User: The target is a DH domain-containing protein from Clupeocephala: MHMFEVLTSEASYVRSLRVLNEHFLESRELEEVLIIRDRKTLFSNVLRVLEVSESFLMALENRKEESLVFSDICDIIHFHAQHNFPVYIDYVRNQIYQDKTYTSLMKTNVDFATVITRLQESPQCQRLPFMSFLLLPFQRITRIKILIEVRGIMVTVVVVGRCDVDYKGV
The starting binder is this nanobody: EVKLVESGGGLVQPGGSLRLSCAASGSTIRIALMGWYRQTPGKQRDLVADIDIYGSTYYGDSVKGRFTISRDNTKNTVYLQMNSLKPEDTAVYYCYGIDTTIRLYWGQGTQVTVSS

Predicted complex (target, then binder):
């Protein structure tokens, strides 16, 4: 994964998390068909994930603004992994419960099934089903983990050198 | 332990097609995300495509519109249909999967060569 690709993919990911928050989590129609326990289980700590992801995106964008040439971002990736990874781990630990709760609701709660089906058909979802939105943090942390583990941070730059730092979750 | 086994690589002419398969075995644990990275000699691995357990797909820009990823959850198998192949697609293709406990698995790699 090229360094510029890290920035653009993080921007796309944050945009999708905002859709998850604004279109699903903040939906009064959806809130009215869920008991509080089920809503908490479905969405887990996704707002915290969004917060740390926005901070990571901002750090990447600020580094881009510091020069005419996109520079090495290995320190930003390392900081993100070290400080924000626990937030993602908490989210991922709940994924099985998100899946079980969704499956149960689709079988037993006709109002939920109707609302969620209609919401995920909205153009802003770009054909991504609701459960795939909920899996996005899992996908994102996986891609970052792969980048770190294979030292796959390629510096794709007009001028700047390569990223050669070994990233560990310290 | 989960084991990923790739198949379907080979030599093909420009404009041709190949279909890769990757089967996960050795555990009943859910593999939440499966897909392929590829590696050209002297370069780092690039994400080609992946697909989650709910059917949502992602494609790298260089393969969008030419490659199609699909998944059979009952077999824990992912397929990559590669059409309109170019010499630039020549690489070792590595299947990957990650389970719901954030364990990352890699296949052995299968060579795809596109040349006349």
């Amino acid at each position: 994964m090229h360094m510029f690709e890290v920035l653009t993919s993080e921007a796309s990911y944050v945009r999708s998390l905002r859709v998850l928050n604004e279109h699903f989590l903040e939906s009064r129609e959806l809130e009215e068909v869920l008991i509080i326990r089920d809503r908490k289980t479905l969405f887990s700590n996704v707002l915290r994930v969004l917060e740390v992801s926005e901070s990571f995106l901002m750090a990447l964008e600020n580094r881009k603004e510091e020069s005419l040439v996109f520079s090495d971002i290995c320190d930003i990736i390392h900081f993100h992994a070290q400080h924000n990874f626990p937030v993602y781990i908490d989210y991922v630990r709940n994924q099985i419960y998100q899946d079980k709760t969704y499956t149960s609701l689709m079988k037993t709660n006709v109002d939920f099934a109707t609302v969620i089906t209609r919401l995920q058909e909205s153009p802003q979802c770009q054909r991504l089903p609701f459960m795939s939105f909920l899996l996005l943090p899992f996908q994102r942390i996986t891609r970052i983990k792969i980048l770190i583990e294979v030292r796959g941070i390629m510096v794709t730059v007009v001028v700047v050198g390569r990223c050669d730092v070994d990233y560990k979750g310290v | 332990e989960v084991k990923l086994v790739e198949s379907g690589g080979g030599l093909v002419q420009p404009g041709g097609s190949l279909r890769l398969s990757c089967a996960a075995s050795g555990s009943t644990i859910r593999i939440a995300l499966m897909g392929w990275y590829r590696q050209t000699p002297g370069k780092q691995r690039d994400l080609v495509a992946d697909i989650d357990i709910y059917g949502s797909t992602y494609y790298g820009d260089s393969v969008k519109g030419r490659f199609t990823i699909s998944r059979d959850n009952t077999k824990n198998t992912v397929y990559l249909q590669m059409n309109s192949l170019k010499p630039e697609d020549t690489a070792v293709y590595y299947c990957y999967g990650i389970d719901t406990t954030i364990r990352l698995y890699w296949g052995q790699g299968t060579q795809v060569t596109v040349s006349s």
Where do they meet?

Advisor: On target helices where hydrophobic I89, V92, L135, F138 and I146 lie among charged R93, D99, R143, K145 and E149. Nanobody numbering here is sequential. All structures and binding outcomes are computational predictions, not assay results.

User: With the start as the baseline, what does D52L/Y54S/I98Q do?

Advisor: In CDR2, D52 hydrogen-bonds to target S132 and Q139, and Y54 to target D99. CDR3's I98 rests against target F138 and T142. Predicted affinity falls sharply. No reliable pose emerges, perhaps because hydrogen bonds and hydrophobic packing are disrupted together.

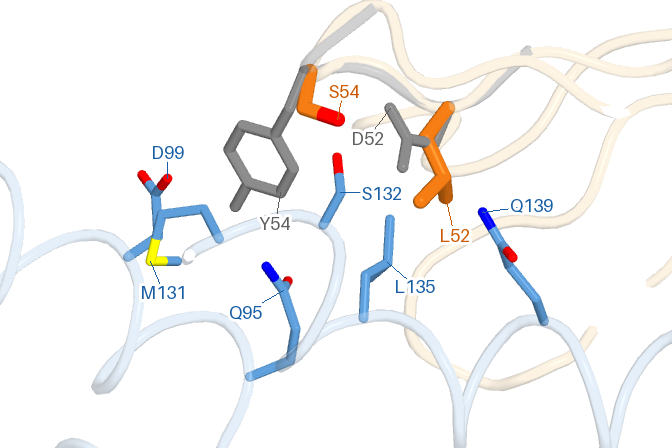
Y54S and D52L near target D99, S132 and Q139, with old side chains gray, new ones orange and target residues blue. Throughout, dashed lines are the polar contacts of just the one model drawn; only those that persist from model to model count as bonds in the text.

User: And A32L/D52Y/T100K?

Advisor: CDR1's A32 touches target F138, D52 bonds as before, and CDR3's T100 grazes target V92 and F138. Computed binding goes up, making this mutant the baseline. The pose shifts: L32 and Y52 both meet target F138, and Y52 hydrogen-bonds to target T142. Fuller packing may outweigh the lost bonds to target D99.

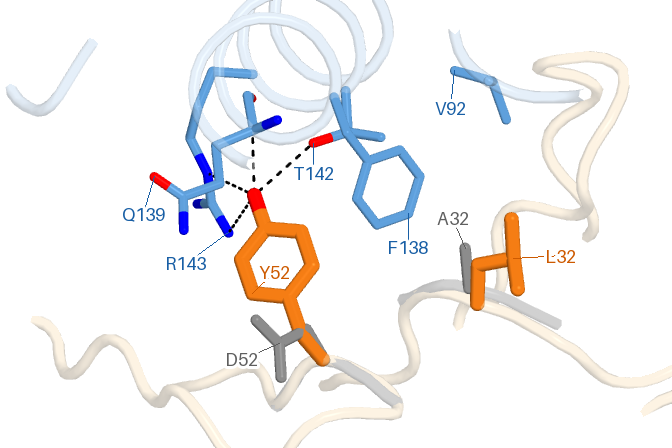
D52Y and A32L near target F138, Q139 and T142.

User: What about L33R/I102V/L104Y?

Advisor: CDR1's L33 touches target T142. In CDR3, I102 sits among target F85, I89, V92 and I141, and L104 lies against target K145, I146 and E149. The combination is computed to be strongly unfavorable. It has no dependable pose, so crowding by arginine or tyrosine is only a guess.

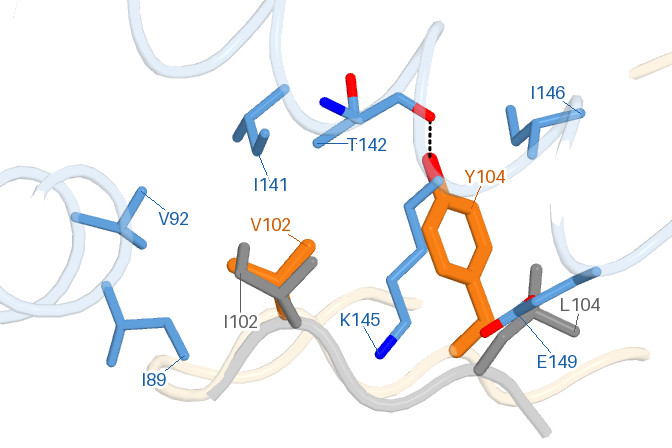
I102V and L104Y near target I89, I141 and K145.

User: How does L32I/Y58G/R103S fare?

Advisor: L32 contacts target F138, while CDR2's Y58 and CDR3's R103 skim target R143 and K145, respectively. Computed binding goes down. I32 still reaches target F138, but binder Y54 no longer does, and G58 and S103 make no lasting contact. Small losses may add up.

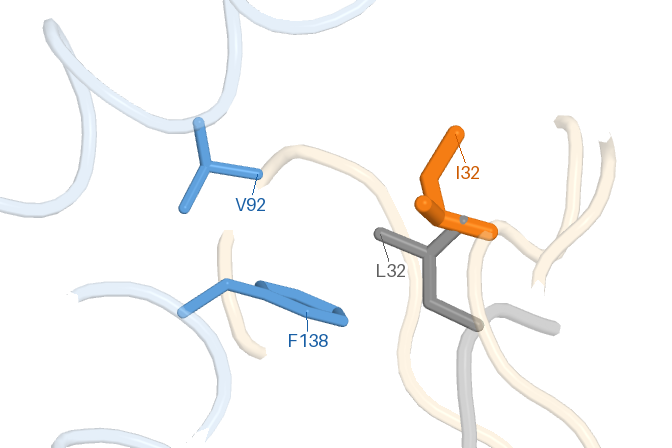
L32I beside target V92 and F138.

User: And Y58N/I98V/L104D?

Advisor: Y58 skims target R143, while I98 and L104 share target K145 and I146. Predicted affinity falls steeply, leaving no trustworthy pose. The aspartate might be repelled by target E149.

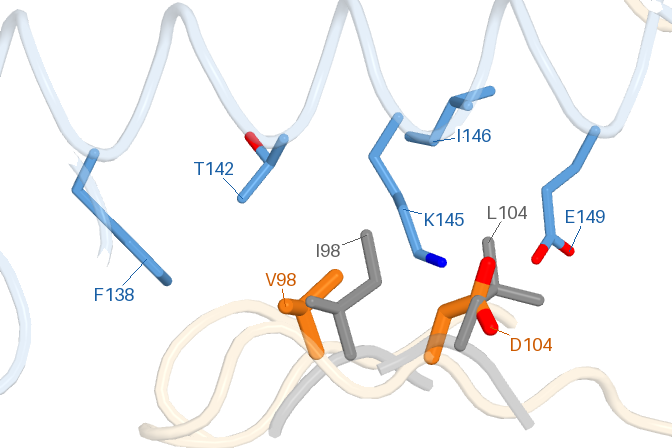
L104D and I98V near target K145, I146 and E149.

User: What happens with Y54D/T101F/L104H?

Advisor: Y54 lies against target L135 and F138, CDR3's T101 grazes target I89, and L104 meets target K145, I146 and E149. This mutant is computed to be highly unfavorable. Its placement is uncertain, though a charge beside the hydrophobic patch could be costly.

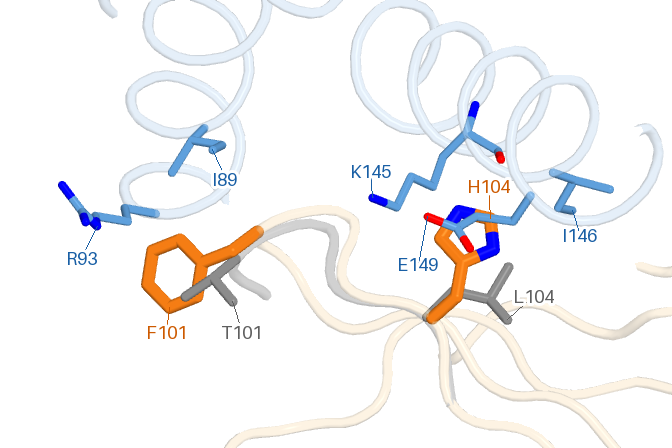
L104H and T101F near target I89, K145 and E149.

User: And L33H/D50G/L104V?

Advisor: L33 touches target T142, CDR2's D50 forms a salt bridge with target R143, and L104's partners include target I146. Predicted affinity falls. In a shifted pose, H33 meets target F138, V104 misses target I146, and the bridge disappears along with Y52's hydrogen bond. Those losses probably contribute.

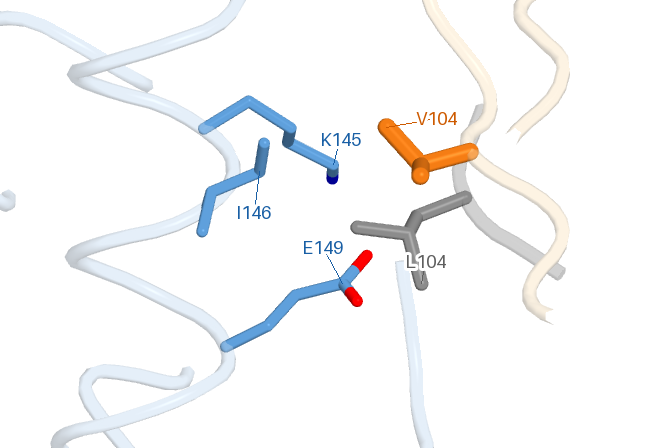
L104V beside target K145, I146 and E149.

User: What about T101N/I102L/L104S?

Advisor: T101 grazes target I89, I102 occupies the hydrophobic patch around it, and L104 lies along target K145, I146 and E149. Predicted affinity rises, and this becomes the baseline. N101 brushes target R93, L102 keeps target I89 and I141, and both S104 and framework W106 hydrogen-bond to target E149. A small hydroxyl may suit that charged edge, though no edit is tested alone.

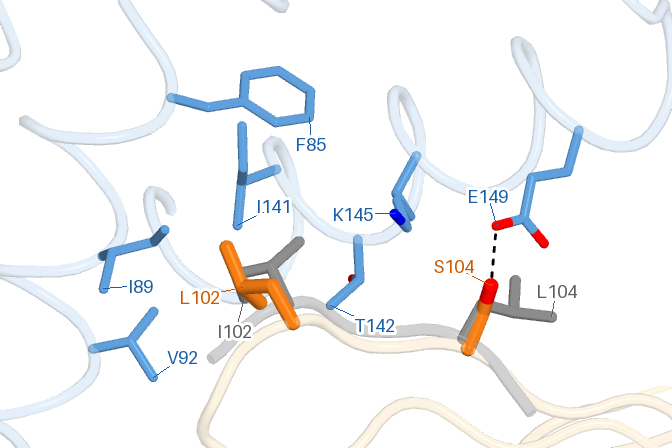
I102L and L104S near target I89, I141 and E149.

User: How does Y54Q/Y58D/S104D do?

Advisor: Y54 now only grazes target L135, Y58 leans on target R143, and S104 bonds to target E149. Computed binding goes down sharply. D58 and D104 gain salt bridges to target R143 and K145, but D104 sits close to target E149, which loses its bond to binder W106. Repulsion plausibly outweighs the gains.

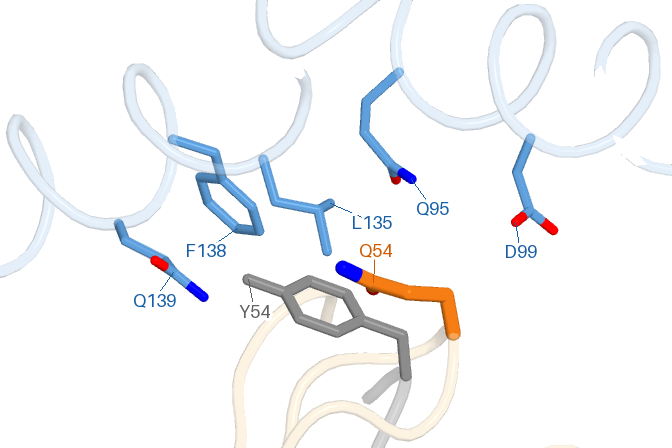
Y54Q near target Q95, D99 and L135.

User: And S56E/Y58S/L102P?

Advisor: CDR2's S56 brushes target Q139, Y58 leans on target R143, and L102 contacts target I89 and I141. The set is computed to be very unfavorable. E56 and S58 hydrogen-bond to those same partners, but P102 loses target I141. Proline may fill the patch poorly or strain the loop.

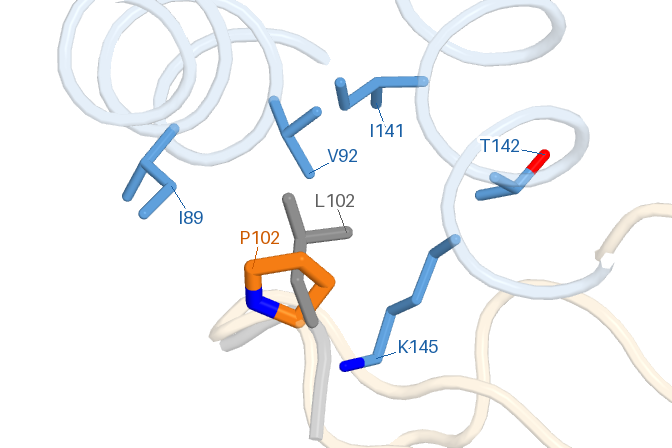
L102P near target I89, I141 and K145.

User: What does D50N/Y54I/Y58E do?

Advisor: D50 pairs with target R143, which Y58 also touches, and Y54 grazes target L135. Computed binding goes up greatly, giving a new baseline. N50 gives up the salt bridge, but E58 takes it over and hydrogen-bonds to target Q139. I54 settles against target Q95, I96 and D99. The relocated charge and new packing may both help.

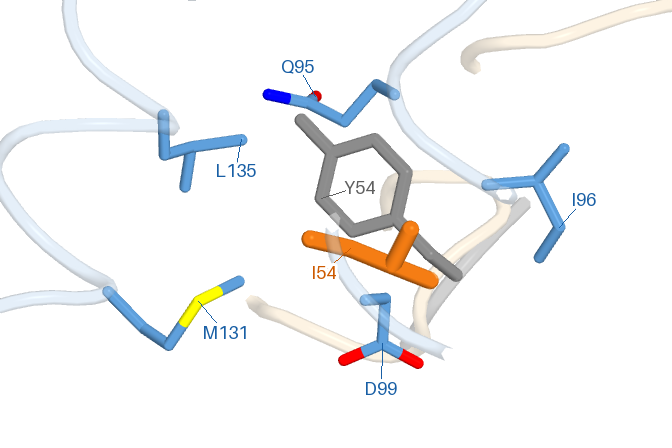
Y54I near target Q95, I96 and D99.

User: And Y52K/S56L/K100Y?

Advisor: Y52 covers target L135, F138 and Q139, S56 skims target L135, and K100's backbone bonds to target R93. Predicted affinity falls far below the baseline. No convincing pose forms, possibly because lysine replaces a ring on a largely hydrophobic surface.

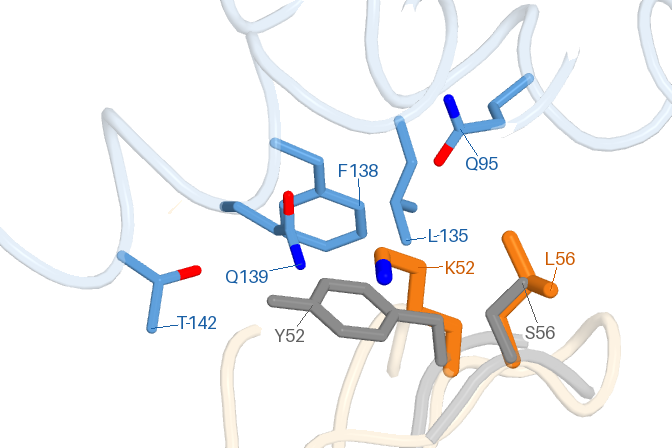
Y52K and S56L near target L135, F138 and Q139.

User: What about L33Y/K100I/L102F?

Advisor: L33 touches target F138 and T142, K100 has its backbone bond, and L102 nestles among target F85, Y88, I89, V92 and I141. Computed binding goes down steeply. Y33 and I100 preserve their contacts, but F102 loses target Y88 and V92, and framework contacts with target I146, E149 and V150 are lost. The larger rings may displace the binder.

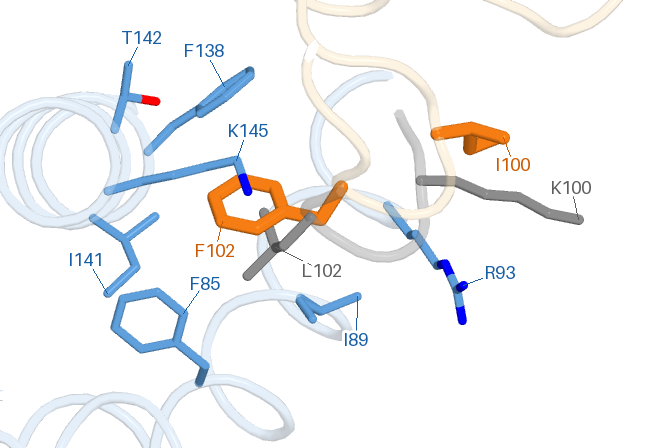
L102F and K100I near target F85, I89 and R93.

User: How does Y52M/I98E/N101E fare?

Advisor: Y52 covers target L135, F138 and Q139, I98 meets target F138, T142 and K145, and N101 hydrogen-bonds to target R93. Together these edits are computed to be strongly unfavorable. M52 keeps its partners and E101 forms a salt bridge with target R93, but E98 loses target F138. Partly burying that glutamate could be the cost.

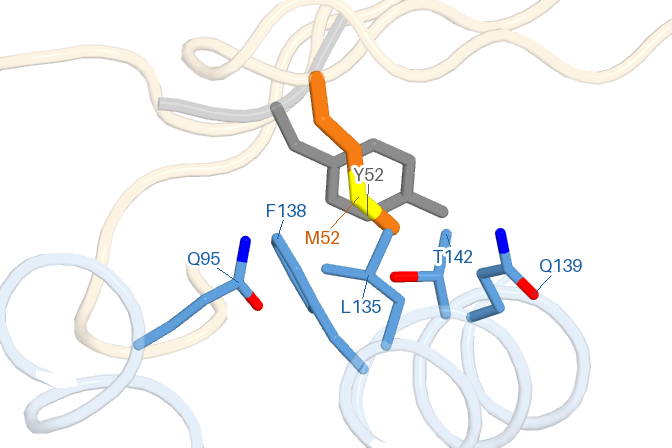
Y52M beside target L135, F138 and Q139.

User: And L32V/Y52N/K100W?

Advisor: L32 touches target V92 and F138, Y52 spans target L135, F138 and Q139, and K100's backbone bonds to target R93. Predicted affinity falls by a wide margin. V32 holds its contacts, N52 retains only target F138, and W100 touches target R93 without the bond. Binder I54 also leaves target Q95 and I96, suggesting that the tyrosine helps seat CDR2.

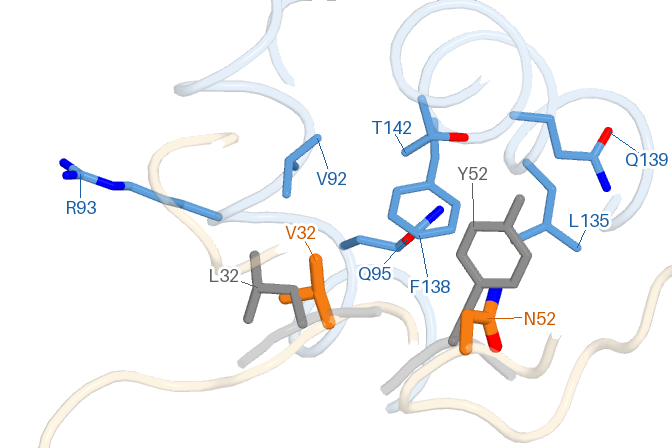
Y52N and L32V near target V92, L135 and F138.

User: What happens with E58Y/L102V/R103Q?

Advisor: E58 bonds to target Q139 and R143, L102 fills its hydrophobic patch, and R103 skims target K145. Computed binding goes down heavily. Q103 changes little, but Y58 lacks the salt bridge and V102 misses target Y88 and I141. Either loss could be responsible.

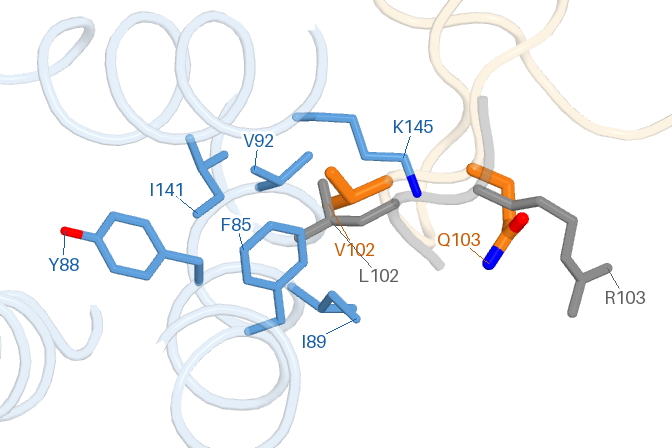
L102V and R103Q near target Y88, I141 and K145.

User: Which design comes out best overall?

Advisor: The baseline carrying A32L/D50N/D52Y/Y54I/Y58E/T100K/T101N/I102L/L104S, with a confidently modelled interface and predicted affinity far above the start's: EVKLVESGGGLVQPGGSLRLSCAASGSTIRILLMGWYRQTPGKQRDLVANIYIIGSTEYGDSVKGRFTISRDNTKNTVYLQMNSLKPEDTAVYYCYGIDKNLRSYWGQGTQVTVSS

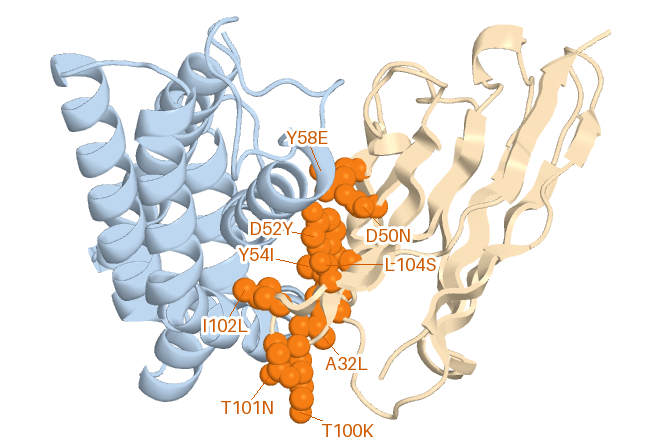
The final complex, with the target pale blue, the binder pale orange and changed side chains as orange spheres.

User: So what does this target want from a binder?

Advisor: The edits come in groups, so individual roles are inferred. The predictions favor hydrophobic cover for target F138 from binder L32, L33, I98 and an aromatic Y52. They also favor medium aliphatic side chains at binder 102, facing target I89 and I141, and at binder 54, facing target I96.

Around that core they favor polar partners: binder E58 for target R143, N101 for target R93, and a small, neutral S104 alongside W106 for target E149. They disfavor mutants with acid at binder 98 or 104, lysine or asparagine at 52, or proline, valine or phenylalanine at 102. An added salt bridge does not ensure better predicted binding when packing is lost or like charges meet.